# A nanobody against an excisionase-family DNA-binding domain

An arginine on a helix, one turn from an aspartate, gives this binding site a distinctive polar patch amid aromatic and leucine side chains. The target is an excisionase-family DNA-binding domain from Bifidobacterium pseudolongum, and the binder is a nanobody.

Target sequence: MSDEIYEEQPACHHADTTERDERDVWDMLQYKLLTAADPDGMYMTPEEVAVYTGMSVQALAMARHRGAGPKCLRVTLRDVRYRKRDVDAWMDAGSGE

Starting nanobody: EVQLVESGGGLVQPGGSLTLSCAASGFTISFNFLAWYRQAPGKKRELVAGISSTGSPLYMDSVKGRFTISRDNAKNSVYLQMNSLRAEDTAVYYCATVVPDSSYPGPHPRRYELWGQGTLVTVSS

Computed backbone of the complex, before any changes:
């Protein structure tokens, strides 16, 4: 139940700023994916992973606290990164099919 | 099936104009960043122009001021208006974007690069 990989971001967002920020992140991520020499090896912020997967940043953080979610690298206590190949592998493992 | 199909290429004289079209099928482009690339014989594929999901364009310096990228979400298409064409613009032009893998059964399928087959532009006197 708490395996939040299916979570859609709820409509309770204050739409003006949050929606624009997420769309800007998504557009830039798409650009990075199309232009990267090694997209599978690129590192992603939690915000980038959130838009990539359709999860919330909160759902990713909750998964990390449970010892679940994509494999991550802690740069500092509050600063984590994900490798795209590890995000993809986690998504594949969670398909349920 | 998910695909991009380029059209509008052809033979044109230096200084001439062409409009390339990229039609998407199997998905809607409303949230996609789309890009035009080109590849001349013996050269690496290179970015030419891109357009964000909200319509903000970007251009490589070599085409800035001569090429205009645009999108029409209602027609599910992206366009490249090419003006003041030069011999060095001769290439196969591709459009590209990132799409979910529809064969993946989960609610958050992984993304991959989707490329069209390309359309040839030849600038020759």
């Amino acid at each position: 139940m708490s395996d939040e990989i299916y979570e859609e971001q709820p409509a309770c967002h204050h739409a003006d700023t949050t929606e624009r920020d997420e769309r800007d992140v998504w557009d830039m991520l798409q650009y990075k994916l199309l232009t990267a020499a090694d997209p599978d090896g690129m590192y992603m912020t939690p915000e980038e992973v959130a838009v990539y997967t359709g999860m919330s940043v909160q759902a990713l953080a909750m998964a990390r606290h449970r010892g679940a979610g994509p494999k991550c690298l802690r740069v500092t206590l509050r600063d984590v990164r994900y490798r795209k190949r590890d995000v993809d592998a986690w998504m594949d493992a969670g398909s349920g099919e | 099936e998910v695909q991009l199909v380029e059209s509008g290429g052809g033979l044109v004289q230096p200084g001439g104009s062409l409009t390339l079209s990229c039609a998407a099928s199997g998905f809607t482009i409303s949230f996609n960043f789309l890009a035009w690339y080109r590849q001349a014989p013996g050269k690496k594929r290179e970015l030419v122009a891109g357009i964000s999901s909200t319509g903000s364009p970007l251009y490589m310096d070599s085409v800035k001021g001569r090429f205009t990228i645009s999108r029409d979400n209602a027609k599910n298409s992206v366009y490249l208006q090419m003006n003041s064409l030069r011999a060095e613009d001769t290439a196969v032009y591709y459009c590209a974007t990132v799409v979910p893998d529809s064969s993946y059964p989960g609610p958050h399928p992984r993304r991959y690069e989707l490329w069209g087959q390309g359309t040839l532009v030849t600038v020759s006197s």

Numbering runs sequentially along each chain, without an antibody scheme. Initially, CDR1 and CDR2 meet the target helix between R23 and L34, while CDR3 extends from that helix to target Y52, D88 and D92. All structures and binding effects are computed rather than measured. Each mutant is built on, and compared with, the best design so far, called the incumbent.

## CDR2 and the CDR3 tip

L58I/Y104W is predicted to strengthen binding. Binder I58 rests against target Y31, as the leucine does. Binder Y104 contacts target D92 and S95 and hydrogen bonds to the D92 backbone, whereas tryptophan keeps only the packing against D92. These contacts do not explain the gain, and neither replacement can be credited alone. Both are carried forward.

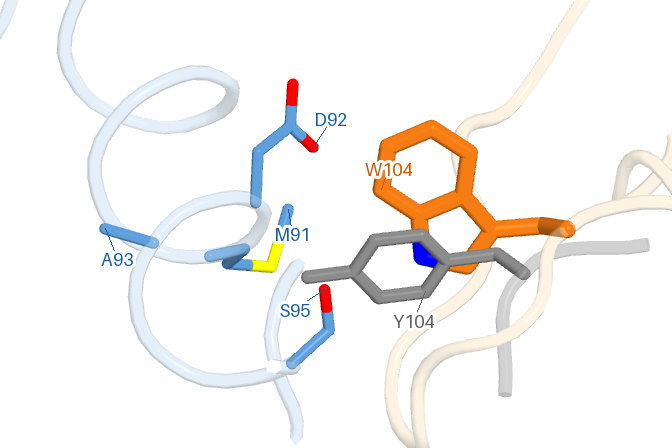
Y104W beside target M91, D92 and S95, with the old side chain gray, the new one orange and target residues blue. Dashes in these pictures mark polar contacts in a single prediction; the text follows the consensus of the predictions, so the two can differ.

## CDR1 and its neighbours

In the F31Y/S53G mutant, predicted recognition of the target is far poorer. In the incumbent, F31 lies against target R23, and its backbone hydrogen bonds to target W26 and Q30. Binder S53 hydrogen bonds to target R23 and D27. The mutant cannot be placed reliably, so its contacts are unknown. Glycine removes a hydroxyl and may loosen CDR2, but this pair cannot separate that effect from the tyrosine's. The incumbent stays.

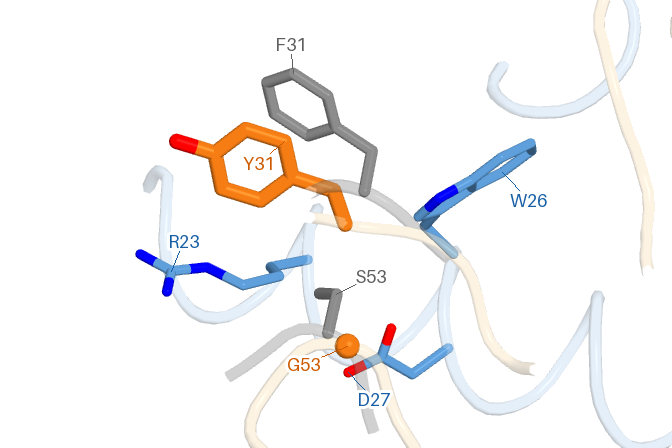
F31Y/S53G beside target R23, W26 and D27.

F33L/V98A appears highly detrimental to modelled binding. Binder F33 lies across target Q30, Y31 and L34, and binder V98 meets target Q30 and L33. No trustworthy arrangement emerges for the mutant complex. Both replacements shrink nonpolar side chains, plausibly leaving this face of the helix poorly covered. Neither is kept.

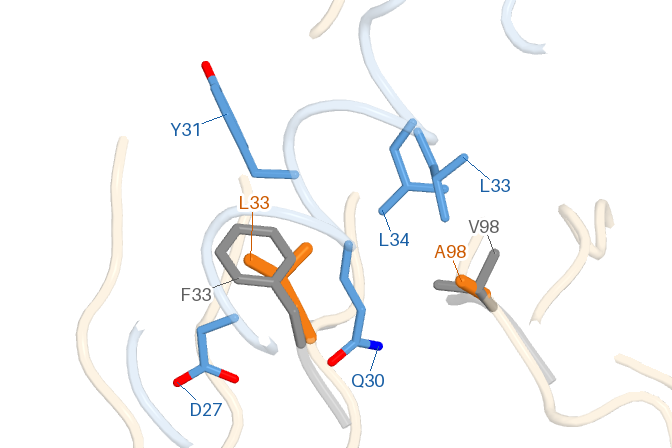
F33L/V98A beside target Q30, Y31, L33 and L34.

Here F31L/F33S sharply lowers predicted binding. The incumbent's phenylalanines cover target R23, Q30, Y31 and L34, with their backbones bonded to the same helix, but the mutant's position is uncertain. Backbone hydrogen bonds need no particular side chain, so the loss suggests that one or both rings supply packing or hold CDR1 in shape. Both phenylalanines remain.

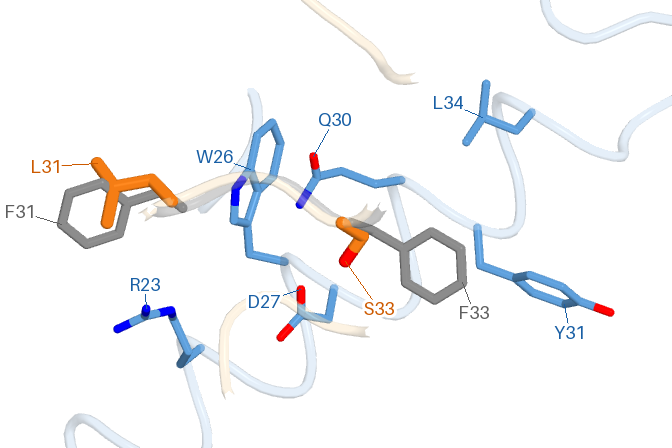
F31L/F33S laid onto the earlier design's pose, beside target R23, W26, Q30, Y31 and L34.

## The CDR3 loop

R111E is expected to leave the nanobody less able to bind. Binder R111 sits against target W26 and Y52, and glutamate keeps those neighbours while also reaching target L33. The added contact does not translate into a benefit, perhaps because a carboxylate suits electron-rich aromatic rings less well than arginine does. The replacement is dropped.

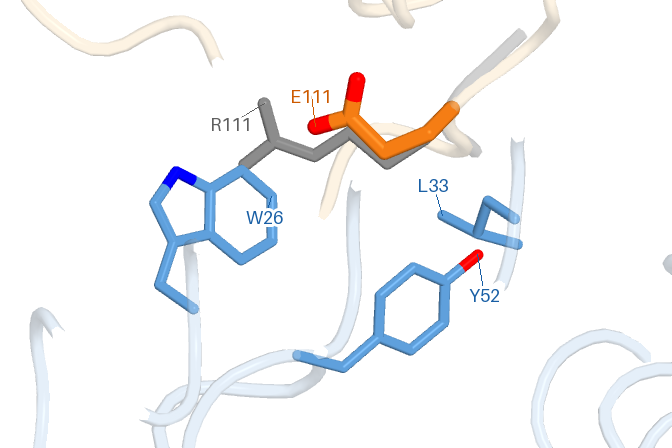
R111E beside target W26, L33 and Y52.

The prediction for W104R/P105G is that binding stays about the same. Binder R104 trades the tryptophan's packing against target D92 for a salt bridge, and position 105 has no lasting target contact as either proline or glycine. Binder R111 also gains a hydrogen bond to the backbone of target Y52. The new polar contacts may merely offset lost packing or added flexibility. The incumbent stands.

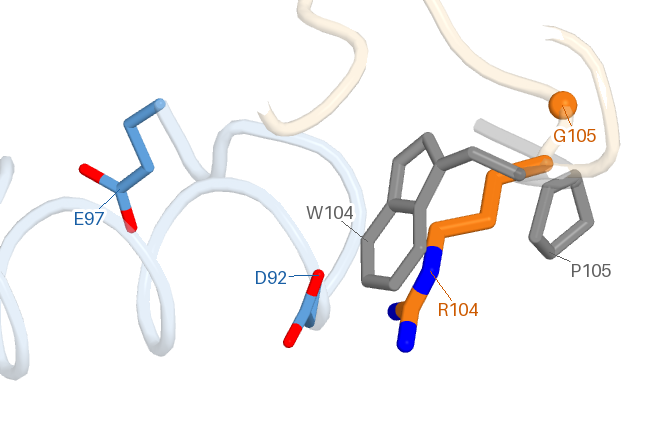
W104R/P105G beside target D92 and E97.

In the R111Y mutant, computed recognition of the target is better. The tyrosine touches the same target residues as the arginine, W26 and Y52. A neutral aromatic ring probably fits these rings better than either charged side chain, and costs less to withdraw from water. As the only replacement, R111Y accounts for the gain, and it joins the incumbent.

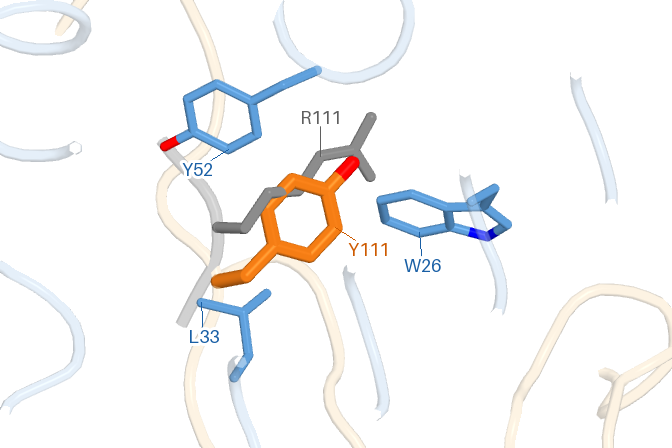
R111Y beside target W26, L33 and Y52.

## The CDR2 flank and CDR3 stem

S52Y/I58L appears largely inconsequential for predicted binding. Binder position 52 still contacts target D27, and position 58, restored to leucine, still contacts target Y31. Binder Y37 and A96 gain contact with target L34, while binder S30 loses its backbone hydrogen bond to target R23. These shifts may balance out, and the pair is not adopted.

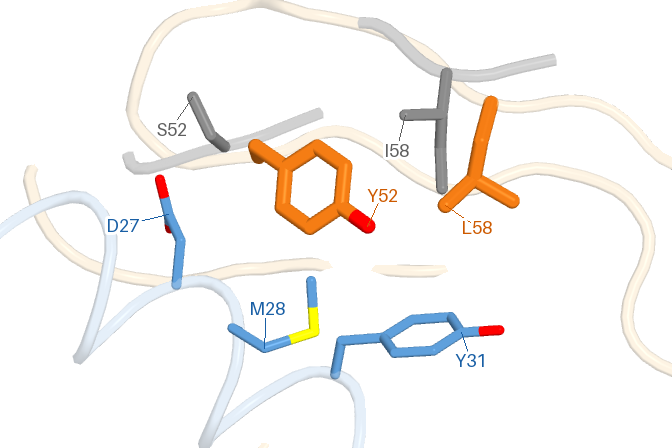
S52Y/I58L beside target D27, M28 and Y31.

Here V98Y greatly lowers modelled binding. Binder V98 fits against target Q30, L33 and L34. Tyrosine keeps the leucines but loses Q30, and binder F33 loses contact with target L34. The ring is probably too bulky for this space and disturbs the neighbouring packing. Valine is retained.

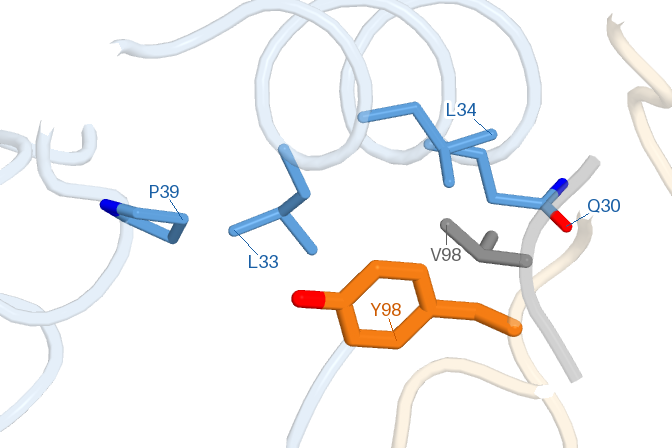
V98Y beside target Q30, L33, L34 and P39.

R110K/Y111V is expected to leave the binder less able to engage the target. Binder R110 forms salt bridges with target D88 and D92, whereas lysine still touches D88 but bridges only to D92. Binder V111 keeps contact with target Y52 and no longer reaches target W26. Either the reduced charge pairing or the missing ring could be responsible, and neither replacement is kept.

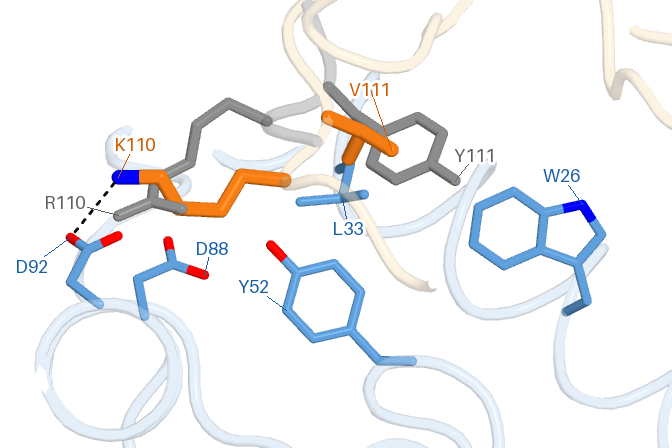
R110K/Y111V beside target W26, Y52, D88 and D92.

Y112I/E113K is predicted to strengthen binding. Binder E113 only grazes target L33 and L34, but lysine lies along L34 and hydrogen bonds to the target backbone at L34 and A36. Its ammonium group can donate to carbonyl oxygens, which a carboxylate cannot. Binder Y37 and A96 also close against target L34. Position 112 makes no persistent target contact before or after, so lysine is the likelier contributor, although isoleucine could influence loop shape. Both enter the incumbent.

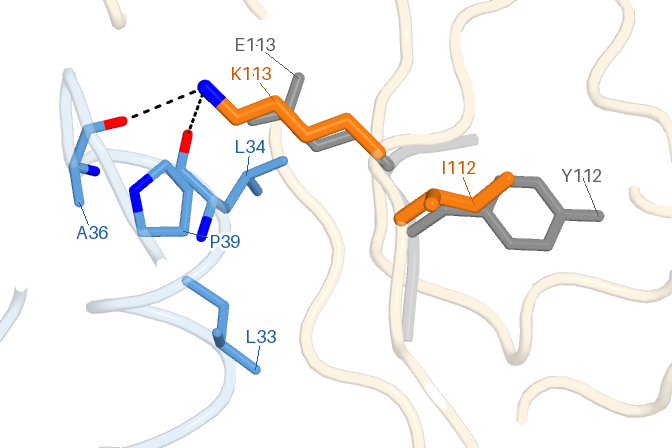
Y112I/E113K beside target L33, L34, A36 and P39.

## Along the target helix from R23 to L34

In the S30V/F31Y mutant, predicted recognition is essentially intact. The backbone hydrogen bonds from these positions to target R23, W26 and Q30 persist, and the binder's new tyrosine covers R23 as phenylalanine does. This tolerance points toward S53G as the cause of the F31Y/S53G loss, although the surrounding sequences differ. The incumbent is unchanged.

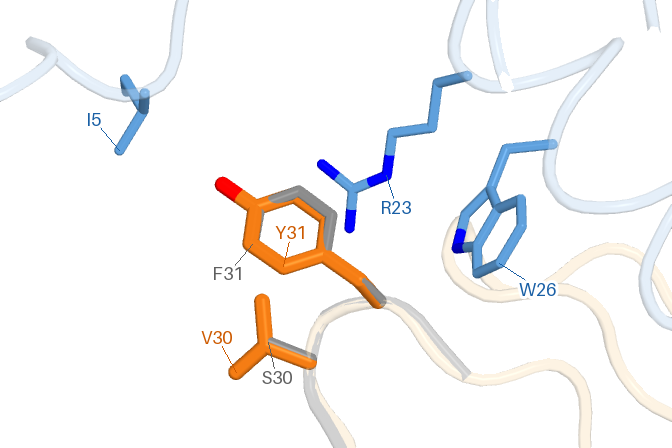
S30V/F31Y, with the old binder laid onto the new pose, beside target I5, R23 and W26.

S53L appears severely detrimental to computed binding. Binder S53 hydrogen bonds to target R23 and D27 through both its hydroxyl and its backbone. Leucine touches both residues but retains only the backbone bond to D27, and binder S30, F31 and T54 all lose contact with target R23. A larger nonpolar group seems to break up a network organised around the small hydroxyl. Serine stays.

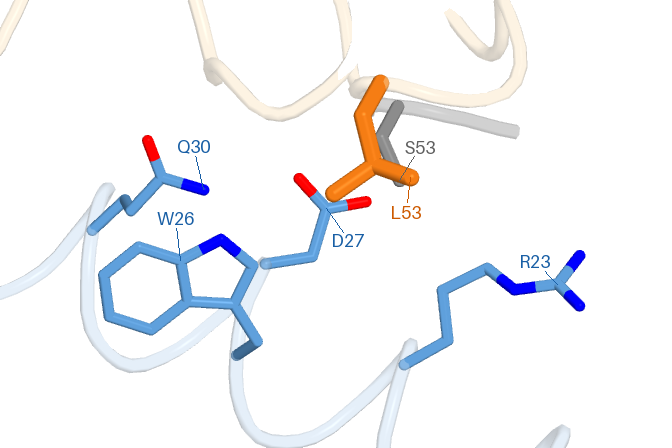
S53L beside target R23, W26, D27 and Q30.

Here S53R/H108L lowers predicted binding by a wide margin. Binder R53 gains a salt bridge to target D27, but gives up the serine's hydroxyl bonds and brings positive charge close to target R23. Binder S30, F31 and T54 again lose R23. Binder position 108 shifts from target M91 to T53 and W90, while binder W104 picks up M91. The resemblance to S53L suggests that position 53 is responsible, though H108L may contribute. Both are discarded.

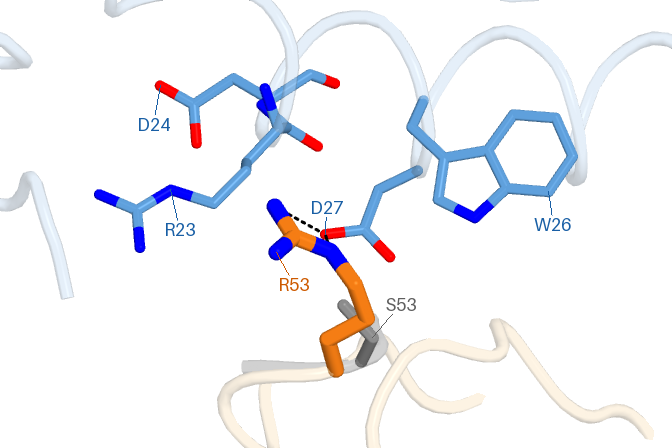
S53R beside target R23, D24, W26 and D27.

A96I/K113W is expected to leave the nanobody less able to bind. Binder position 96 still touches target L34. Tryptophan exchanges the lysine's bonds to the target backbone at L34 and A36 for a bond at L33, and rests against target L33 and P39. Binder H108 and P109 gain contact with target M55 and T53 respectively, but binder Y37 and V98 lose target L34. Added bulk from either replacement may spoil the fit around that leucine. The incumbent remains.

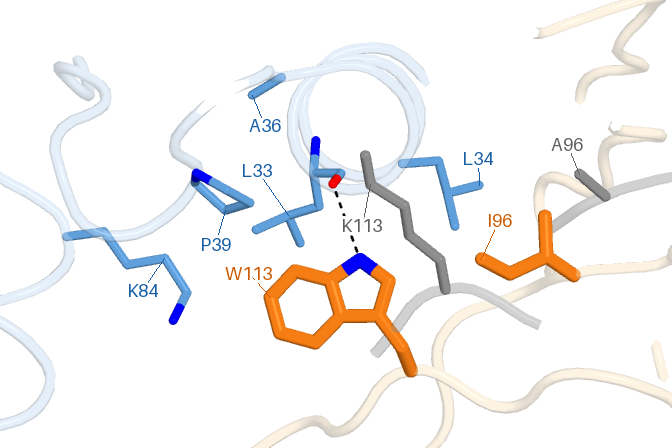
A96I/K113W beside target L33, L34, A36 and P39.

T54S/P109R is predicted to leave binding roughly unchanged. Binder T54 rests against target R23, whereas serine only brushes R23 and D27. Binder position 109 scarcely reaches target Y52 in either form. Binder F31 loses target R23, and binder Y37 and A96 lose target L34, so the contacts do not readily explain the even result. Neither replacement is carried forward.

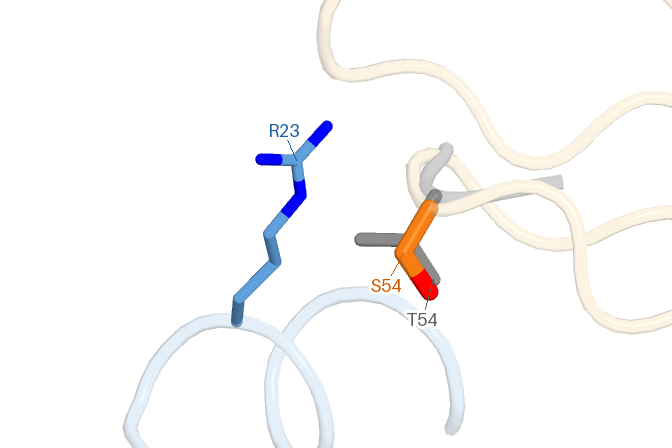
T54S beside target R23.

## The whole interface

The best design overall carries L58I/Y104W/R111Y/Y112I/E113K. Its predicted binding is far better than that of the starting nanobody, and its interface is modelled with confidence.

Final nanobody: EVQLVESGGGLVQPGGSLTLSCAASGFTISFNFLAWYRQAPGKKRELVAGISSTGSPIYMDSVKGRFTISRDNAKNSVYLQMNSLRAEDTAVYYCATVVPDSSWPGPHPRYIKLWGQGTLVTVSS

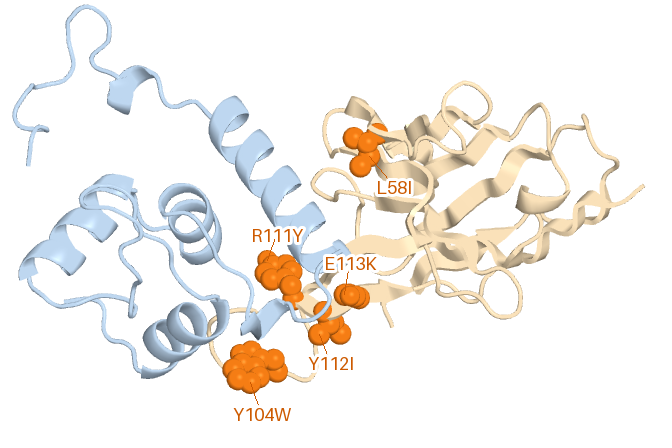
The final complex, with the target pale blue, the binder pale orange and side chains that differ from the start as orange spheres.

At target R23 and D27, the predictions favor a small hydrogen-bonding serine at binder position 53, supported by an aromatic ring at 31. Along target Q30 to L34, they favor the binder's F33 and compact V98, with K113 reaching the target backbone at L34 and A36, although the evidence for positions 31, 33 and 113 comes from paired replacements. Target W26 and Y52 are best matched by tyrosine at binder position 111, and target D88 and D92 appear well served by arginine at 110.

Binder positions 30, 52, 54, 58, 104, 105 and 109 seem more permissive in the combinations tried. The predictions disfavor bulky side chains at binder positions 53 and 98, glutamate at 111, and combinations that remove the CDR1 rings or crowd target L34.